Scientist: The target is a general stress protein from Bacillaceae: MKQIHSIEEFNSILEEKSPAFLLKHSTTCPVSQAAYEEYESFTSSNSSVPAYFLTVQDARPVSNHVAEEYHIKHESPQAILFLNKDVVWHASHWKITEDSLAKAVSENS

The starting minibinder is: SHELMKKLLIRAIKLAKAAPINEEVKMVARLPEYDNEKLVFSAYRKSPTKILAHVIGEDEDPKAGVSAEINENDEVDITMRIDGETYTVTVQ

A model of the two together, with the target as the first chain:
């Protein structure tokens, strides 16, 4: 999975990839670290959907852009599945698990 | 000093320790040091030995994060991050 840093990178992903995952991650938060580990484990075993992440401390403008553009309340950690430039699924905090990520893919692909 | 925040986090951790695995425990409090902002304390026993917690303010602003481990003596080794400061404590 690949870290993004800018709105331009985010927009390019949505233009070029469908479906795609984005994780909003907070590196200083144990709940976010647990979600990051679930996300890394799932995406390393399931490479069919390109997976990206941002850290909120590094890329707050991107995090705010996603919340505003797609009308999703900002949370961290937060995992989002995009399909055809639209949000089709999101989950936050301890709802981000390998199982919930797998279900998101199976139900929205 | 974050003493009240630490006490409430420890309380949430102990409640989660007594709860079933994967069952969230929530508390709500308003603290003078945060201008009585509504704070949601949430804790979650992820495994037999691992407990996670956080405190979320208004607008999903994270105020604190906690990682805790239940050791072989049934004590809880707690690491708390509150407003950029780290606290460690072991409780029975």

Colleague: All structures and outcomes here are computed, not measured experimentally.

Scientist: What happens with proline in place of the binder's Leu52, which rests against target Val31 from strand 3?

Colleague: The variant is expected to be a weaker binder, so the starting design stays as the template. No reliable pose emerges. Proline lacks a backbone NH and probably disturbs the strand, besides removing leucine's hydrophobic contact.

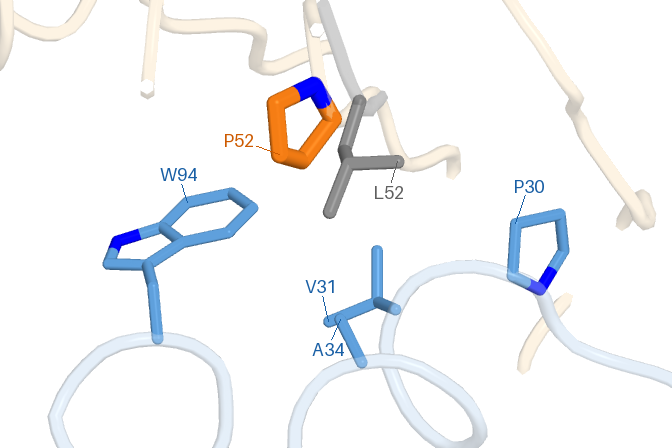
Proline (orange) in place of Leu52 (gray), overlaid on the template's pose, with target Pro30, Val31, Ala34 and Trp94 in blue. The close-ups each come from a single predicted structure, whose polar contacts are dashed; the description keeps to bonds found in a majority of the models.

Scientist: The binder's Glu24 sits in a loop against target Trp94. How does isoleucine do in its place?

Colleague: A weaker binder is expected, and its placement on the target is uncertain. A hydrophobic residue might seem suited to tryptophan, but this loop may depend on glutamate's charge or shape.

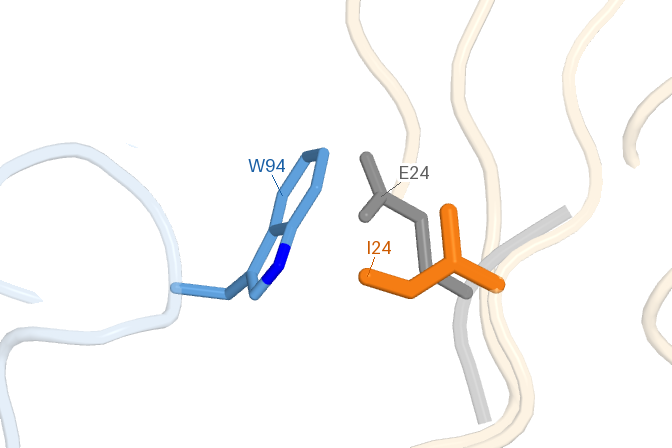
Isoleucine in place of Glu24, with target Trp94.

Scientist: And histidine in place of Lys46, which forms a salt bridge from strand 2 to target Glu38?

Colleague: Predicted binding is about the same, and the template keeps lysine. Histidine only grazes Glu38, which suggests that the salt bridge contributes little.

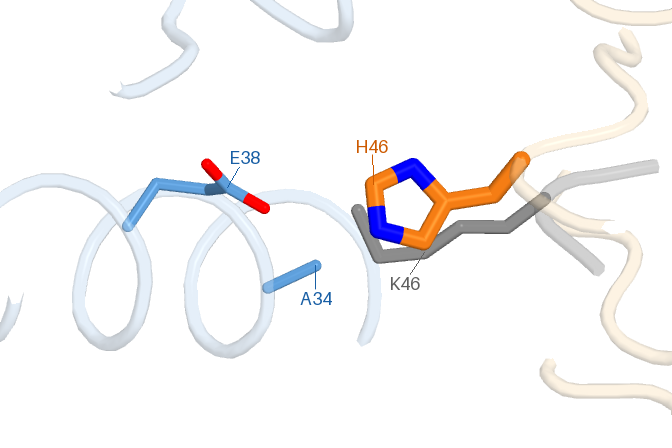
Histidine in place of Lys46, with target Ala34 and Glu38.

Scientist: What about threonine in place of Ala53, a strand 3 residue that just brushes target Val31?

Colleague: That is expected to be a weaker binder. It has no dependable pose, so contacts cannot explain the loss. Threonine's hydroxyl or its branching near the backbone may fit poorly.

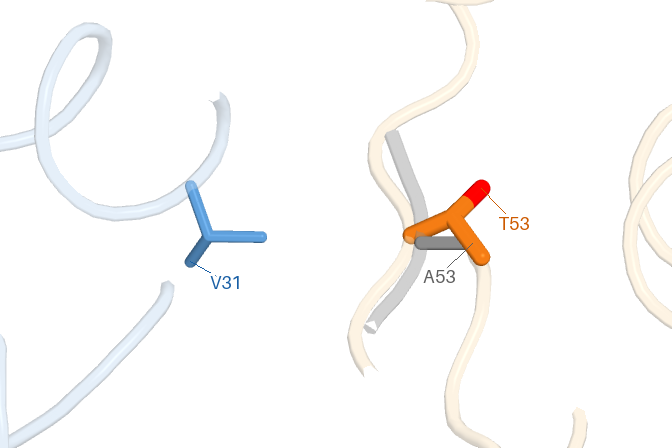
Threonine in place of Ala53, overlaid on the template's pose, with target Val31.

Scientist: On binder strand 4, Ser67 lies against target Pro30. Suppose glutamate takes its place?

Colleague: The design is expected to bind about as well, and serine stays. The pose becomes uncertain, however, so this says little about how glutamate would sit beside the proline ring.

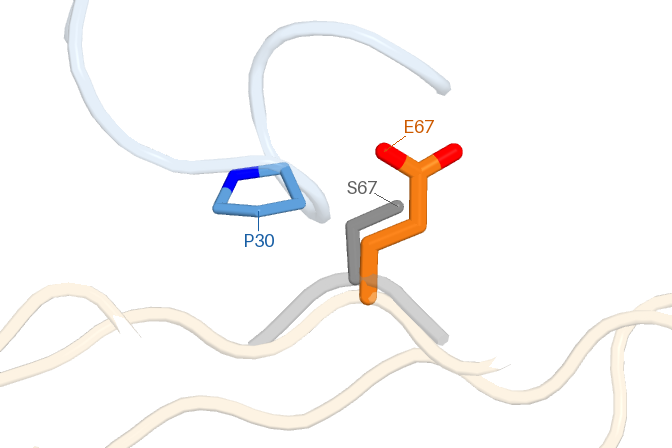
Glutamate in place of Ser67, with target Pro30.

Scientist: The next step puts methionine in place of Gly65, on the same strand and scarcely touching target Pro30.

Colleague: The prediction is a weaker binder, with no clear docking arrangement. Perhaps a long side chain has no room where glycine lets the target approach.

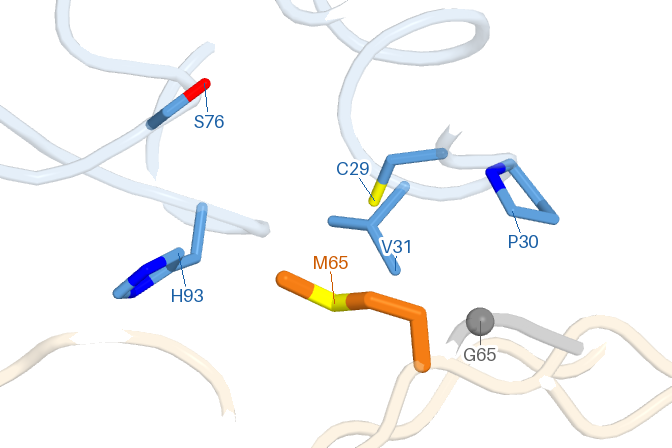
Methionine in place of Gly65, with target Cys29, Pro30, Val31, Ser76 and His93.

Scientist: What comes of methionine in place of Tyr44, which leans on target Trp94 from strand 2?

Colleague: This is expected to be a much stronger binder, and it becomes the template. Met44 still meets Trp94, binder Ser42 now hydrogen-bonds to that tryptophan instead of packing against it, and binder Leu52 gains contact with target Pro30 and Trp94. The binder's Lys46 loses its salt bridge, and its His54 loses contact with Trp94. A slimmer, flexible side chain plausibly lets the indole ring settle better against the sheet.

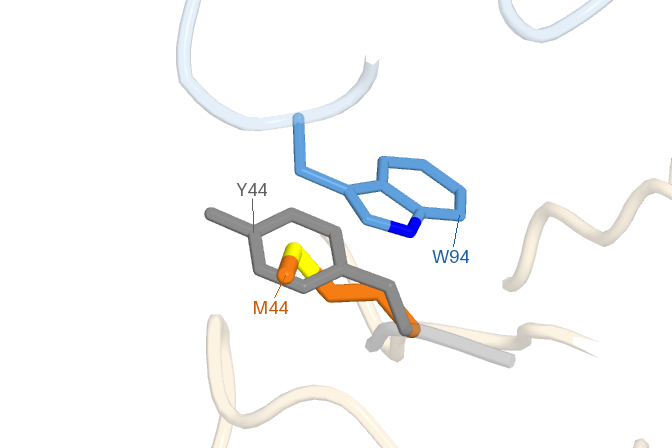
Methionine in place of Tyr44, with target Trp94.

Scientist: On this template, what does leucine do in place of Glu24, still beside target Trp94?

Colleague: It is expected to make a much weaker binder, and no trustworthy pose results. As with isoleucine, a hydrophobic side chain seems unable to do glutamate's job in this loop.

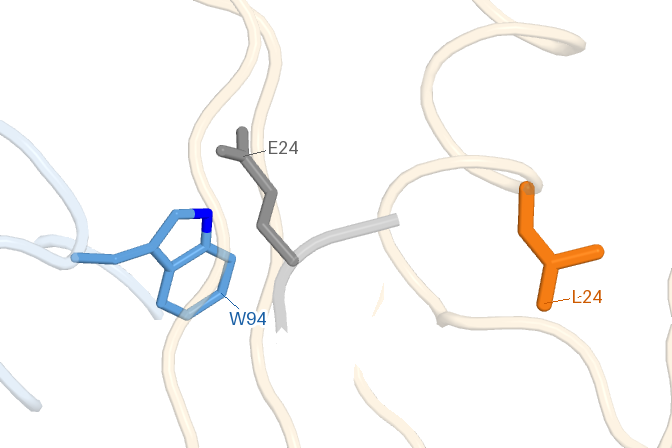
Leucine in place of Glu24, overlaid on the template's pose, with target Trp94.

Scientist: And lysine in place of Glu24, at that same contact with target Trp94?

Colleague: Again, a much weaker binder is expected. Lys24 still lies against the tryptophan, while binder Glu60 loses its packing against target Glu75. Those small changes hardly explain the drop, though the reversed charge may matter.

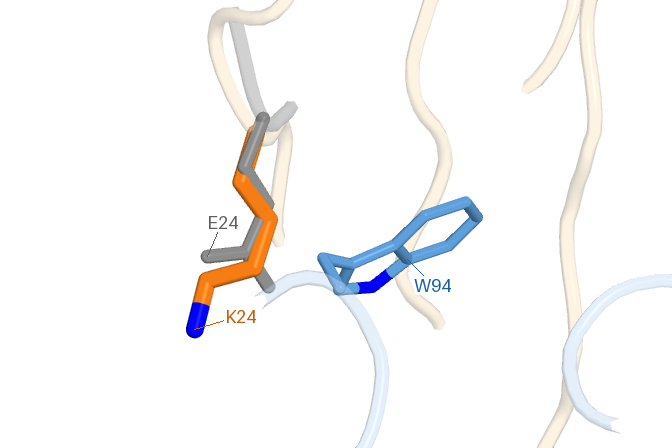
Lysine in place of Glu24, with target Trp94.

Scientist: The binder's His54, on strand 3, contacts target Val31 and His93. What if leucine stands in its place?

Colleague: Expected binding is essentially unchanged, so histidine stays. Leucine keeps both contacts and adds target Trp94. Binder Ile56 also reaches target His93, and binder Asp61 hydrogen-bonds to target Ser76. Extra contacts need not mean stronger predicted binding.

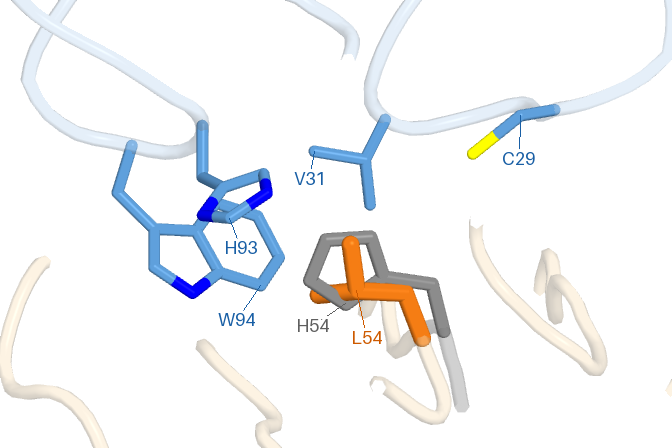
Leucine in place of His54, with target Cys29, Val31, His93 and Trp94.

Scientist: How about arginine in place of Glu24, the loop residue against target Trp94?

Colleague: That substitution is expected to give a much weaker binder, with no settled pose. Arginine can stack on tryptophan, but both positive and hydrophobic replacements fare poorly here, suggesting a preference for glutamate's negative charge.

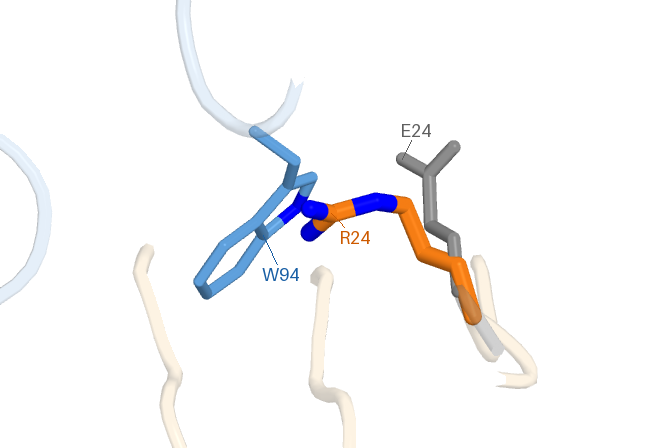
Arginine in place of Glu24, overlaid on the template's pose, with target Trp94.

Scientist: Next comes methionine in place of Ala53, which now lightly touches target Val31 and Trp94.

Colleague: The result is expected to be a stronger binder and is carried forward as the template. Met53 touches those residues just as lightly, while binder Ile56 gains contact with target His93. The benefit may be indirect, with an unbranched, nonpolar chain adjusting the binder's own packing in a way threonine cannot.

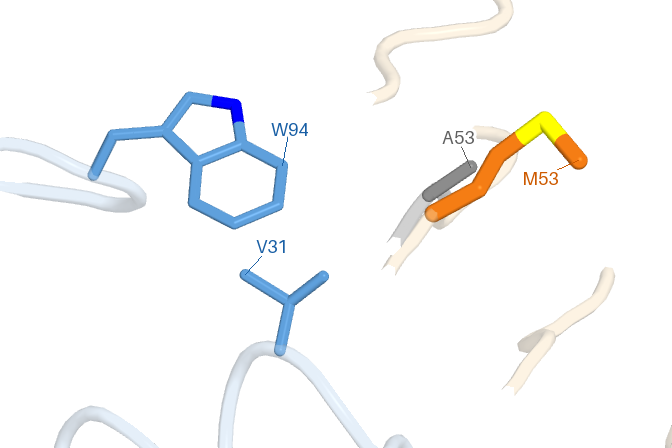
Methionine in place of Ala53, with target Val31 and Trp94.

Scientist: What follows from lysine in place of Met44, the strand 2 partner of target Trp94?

Colleague: A much weaker binder is expected, and it cannot be placed with confidence. Lysine is also long and flexible, but its charge is probably costly to bury against the ring.

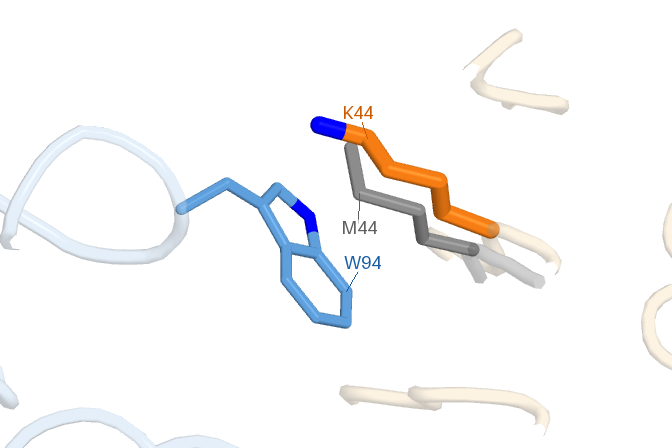
Lysine in place of Met44, overlaid on the template's pose, with target Trp94.

Scientist: The binder's loop residue Glu60 lies against target His74 and Glu75, near the latter's negative charge. What does glycine do in its place?

Colleague: It is expected to yield a stronger binder, which becomes the template. Gly60 makes a backbone-to-backbone hydrogen bond with target Ser76, although binder Ile56 leaves target His93. Glycine likely removes the repulsion and frees the loop to bend toward Ser76.

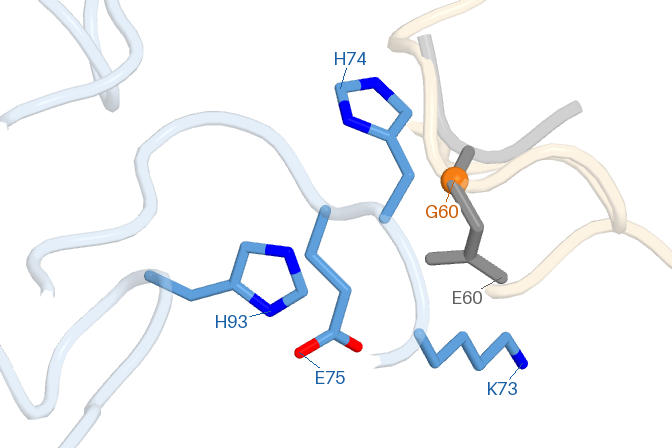
Glycine in place of Glu60, with target Lys73, His74, Glu75 and His93.

Scientist: And tyrosine in place of Lys46, which by now only skims target Trp94?

Colleague: This one is expected to be a weaker binder. Tyrosine finds no consistent partner on the target, so its ring adds no evident packing. The contacts leave the loss unexplained.

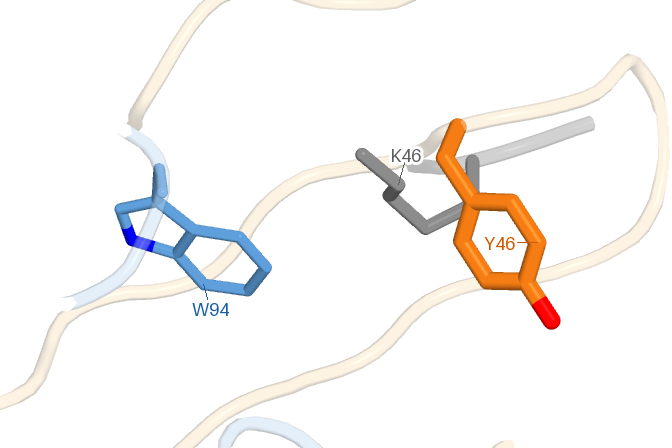
Tyrosine in place of Lys46, with target Trp94.

Scientist: What about alanine in place of Val66, in marginal contact with target Pro30 from strand 4?

Colleague: A comparable binder is expected, and valine is retained. Alanine also just brushes Pro30, while binder Leu52 loses its contact with that proline. Valine's extra bulk appears to matter little.

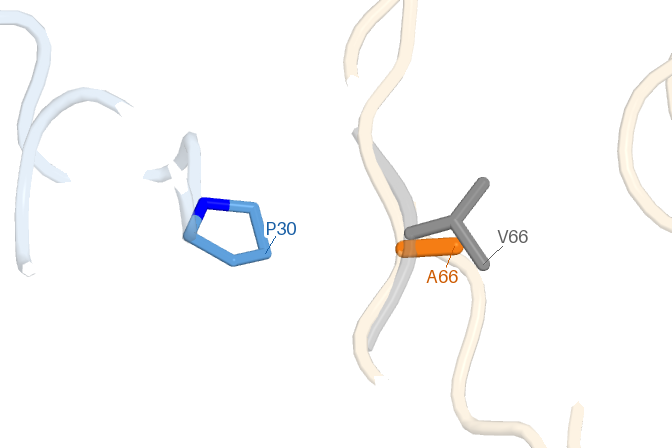
Alanine in place of Val66, with target Pro30.

Scientist: How does arginine fare in place of Met44, against target Trp94?

Colleague: It is expected to produce a much weaker binder. The pose changes, and Arg44 forms a salt bridge with target Glu40. That pairing apparently cannot make up for losing methionine's nonpolar fit against the tryptophan.

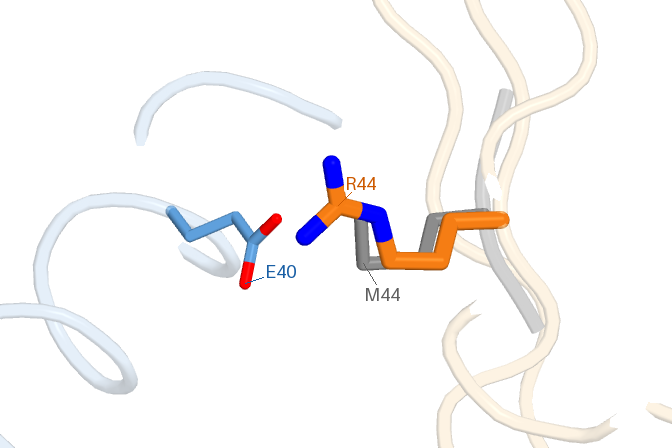
Arginine in place of Met44, with the template overlaid on the variant's pose and target Glu40 drawn.

Scientist: And valine in place of Met44, at the same contact with target Trp94?

Colleague: The expectation is a weaker binder, though the loss is smaller than with lysine or arginine. Valine keeps the tryptophan contact. Being nonpolar probably helps, but its short, branched side chain may fit less snugly than methionine's.

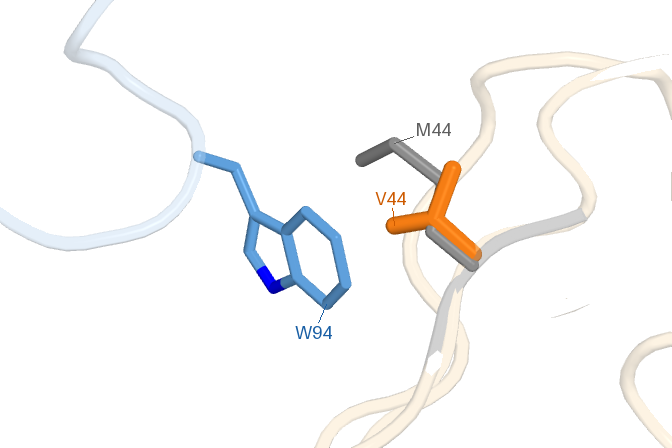
Valine in place of Met44, with target Trp94.

Scientist: On binder strand 5, Arg81 rests on target Thr28. What happens with threonine in its place?

Colleague: Predicted binding holds about level, and the template keeps arginine. The shorter threonine hardly reaches Thr28, so this contact seems dispensable.

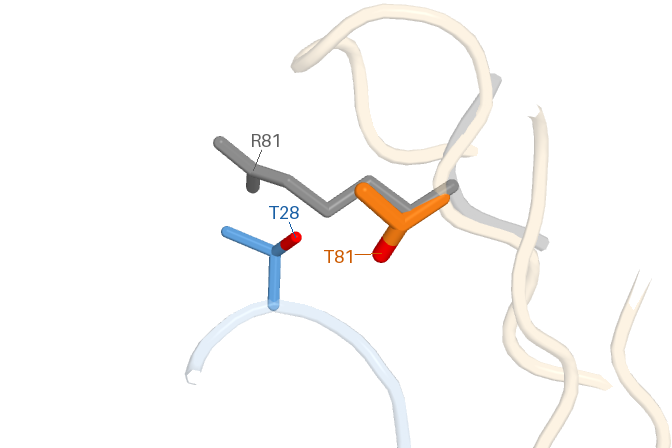
Threonine in place of Arg81, with target Thr28.

Scientist: Which design ranks best overall?

Colleague: The one with methionine in place of both Tyr44 and Ala53, and glycine in place of Glu60. It is expected to be a much stronger binder than the start, and its interface is predicted with confidence. Its sequence is: SHELMKKLLIRAIKLAKAAPINEEVKMVARLPEYDNEKLVFSAMRKSPTKILMHVIGEDGDPKAGVSAEINENDEVDITMRIDGETYTVTVQ

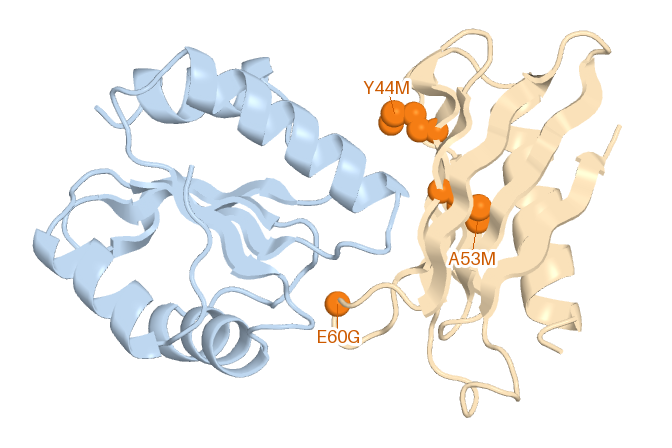
The final complex, with the target pale blue, the binder pale orange and side chains that differ from the start as orange spheres.

Scientist: So what does this target want from a binder?

Colleague: The predictions favor a close fit around target Trp94, supplied by the binder's glutamate at 24, hydrogen-bonding serine at 42, flexible, nonpolar methionine at 44 and leucine at 52. Binder Leu52 and Ser67 also cover target Pro30, while histidine or leucine at 54 meets target Val31 and His93. Methionine is favored at 53, perhaps as internal support.

In the binder's loop, glycine at 60 allows a backbone hydrogen bond to target Ser76. Beside it, binder Asp61 forms a salt bridge with target Arg60 and a hydrogen bond with target His74, and binder Pro62 sits against target Ser26 and Cys29, though no step tests those two binder positions.

The predictions disfavor hydrophobic or positive replacements at binder position 24, positive charge or tyrosine at 44 and, less severely, valine there. They also argue against tyrosine at 46, proline at 52, threonine at 53, methionine at 65, and glutamate at 60 beside the target's Glu75.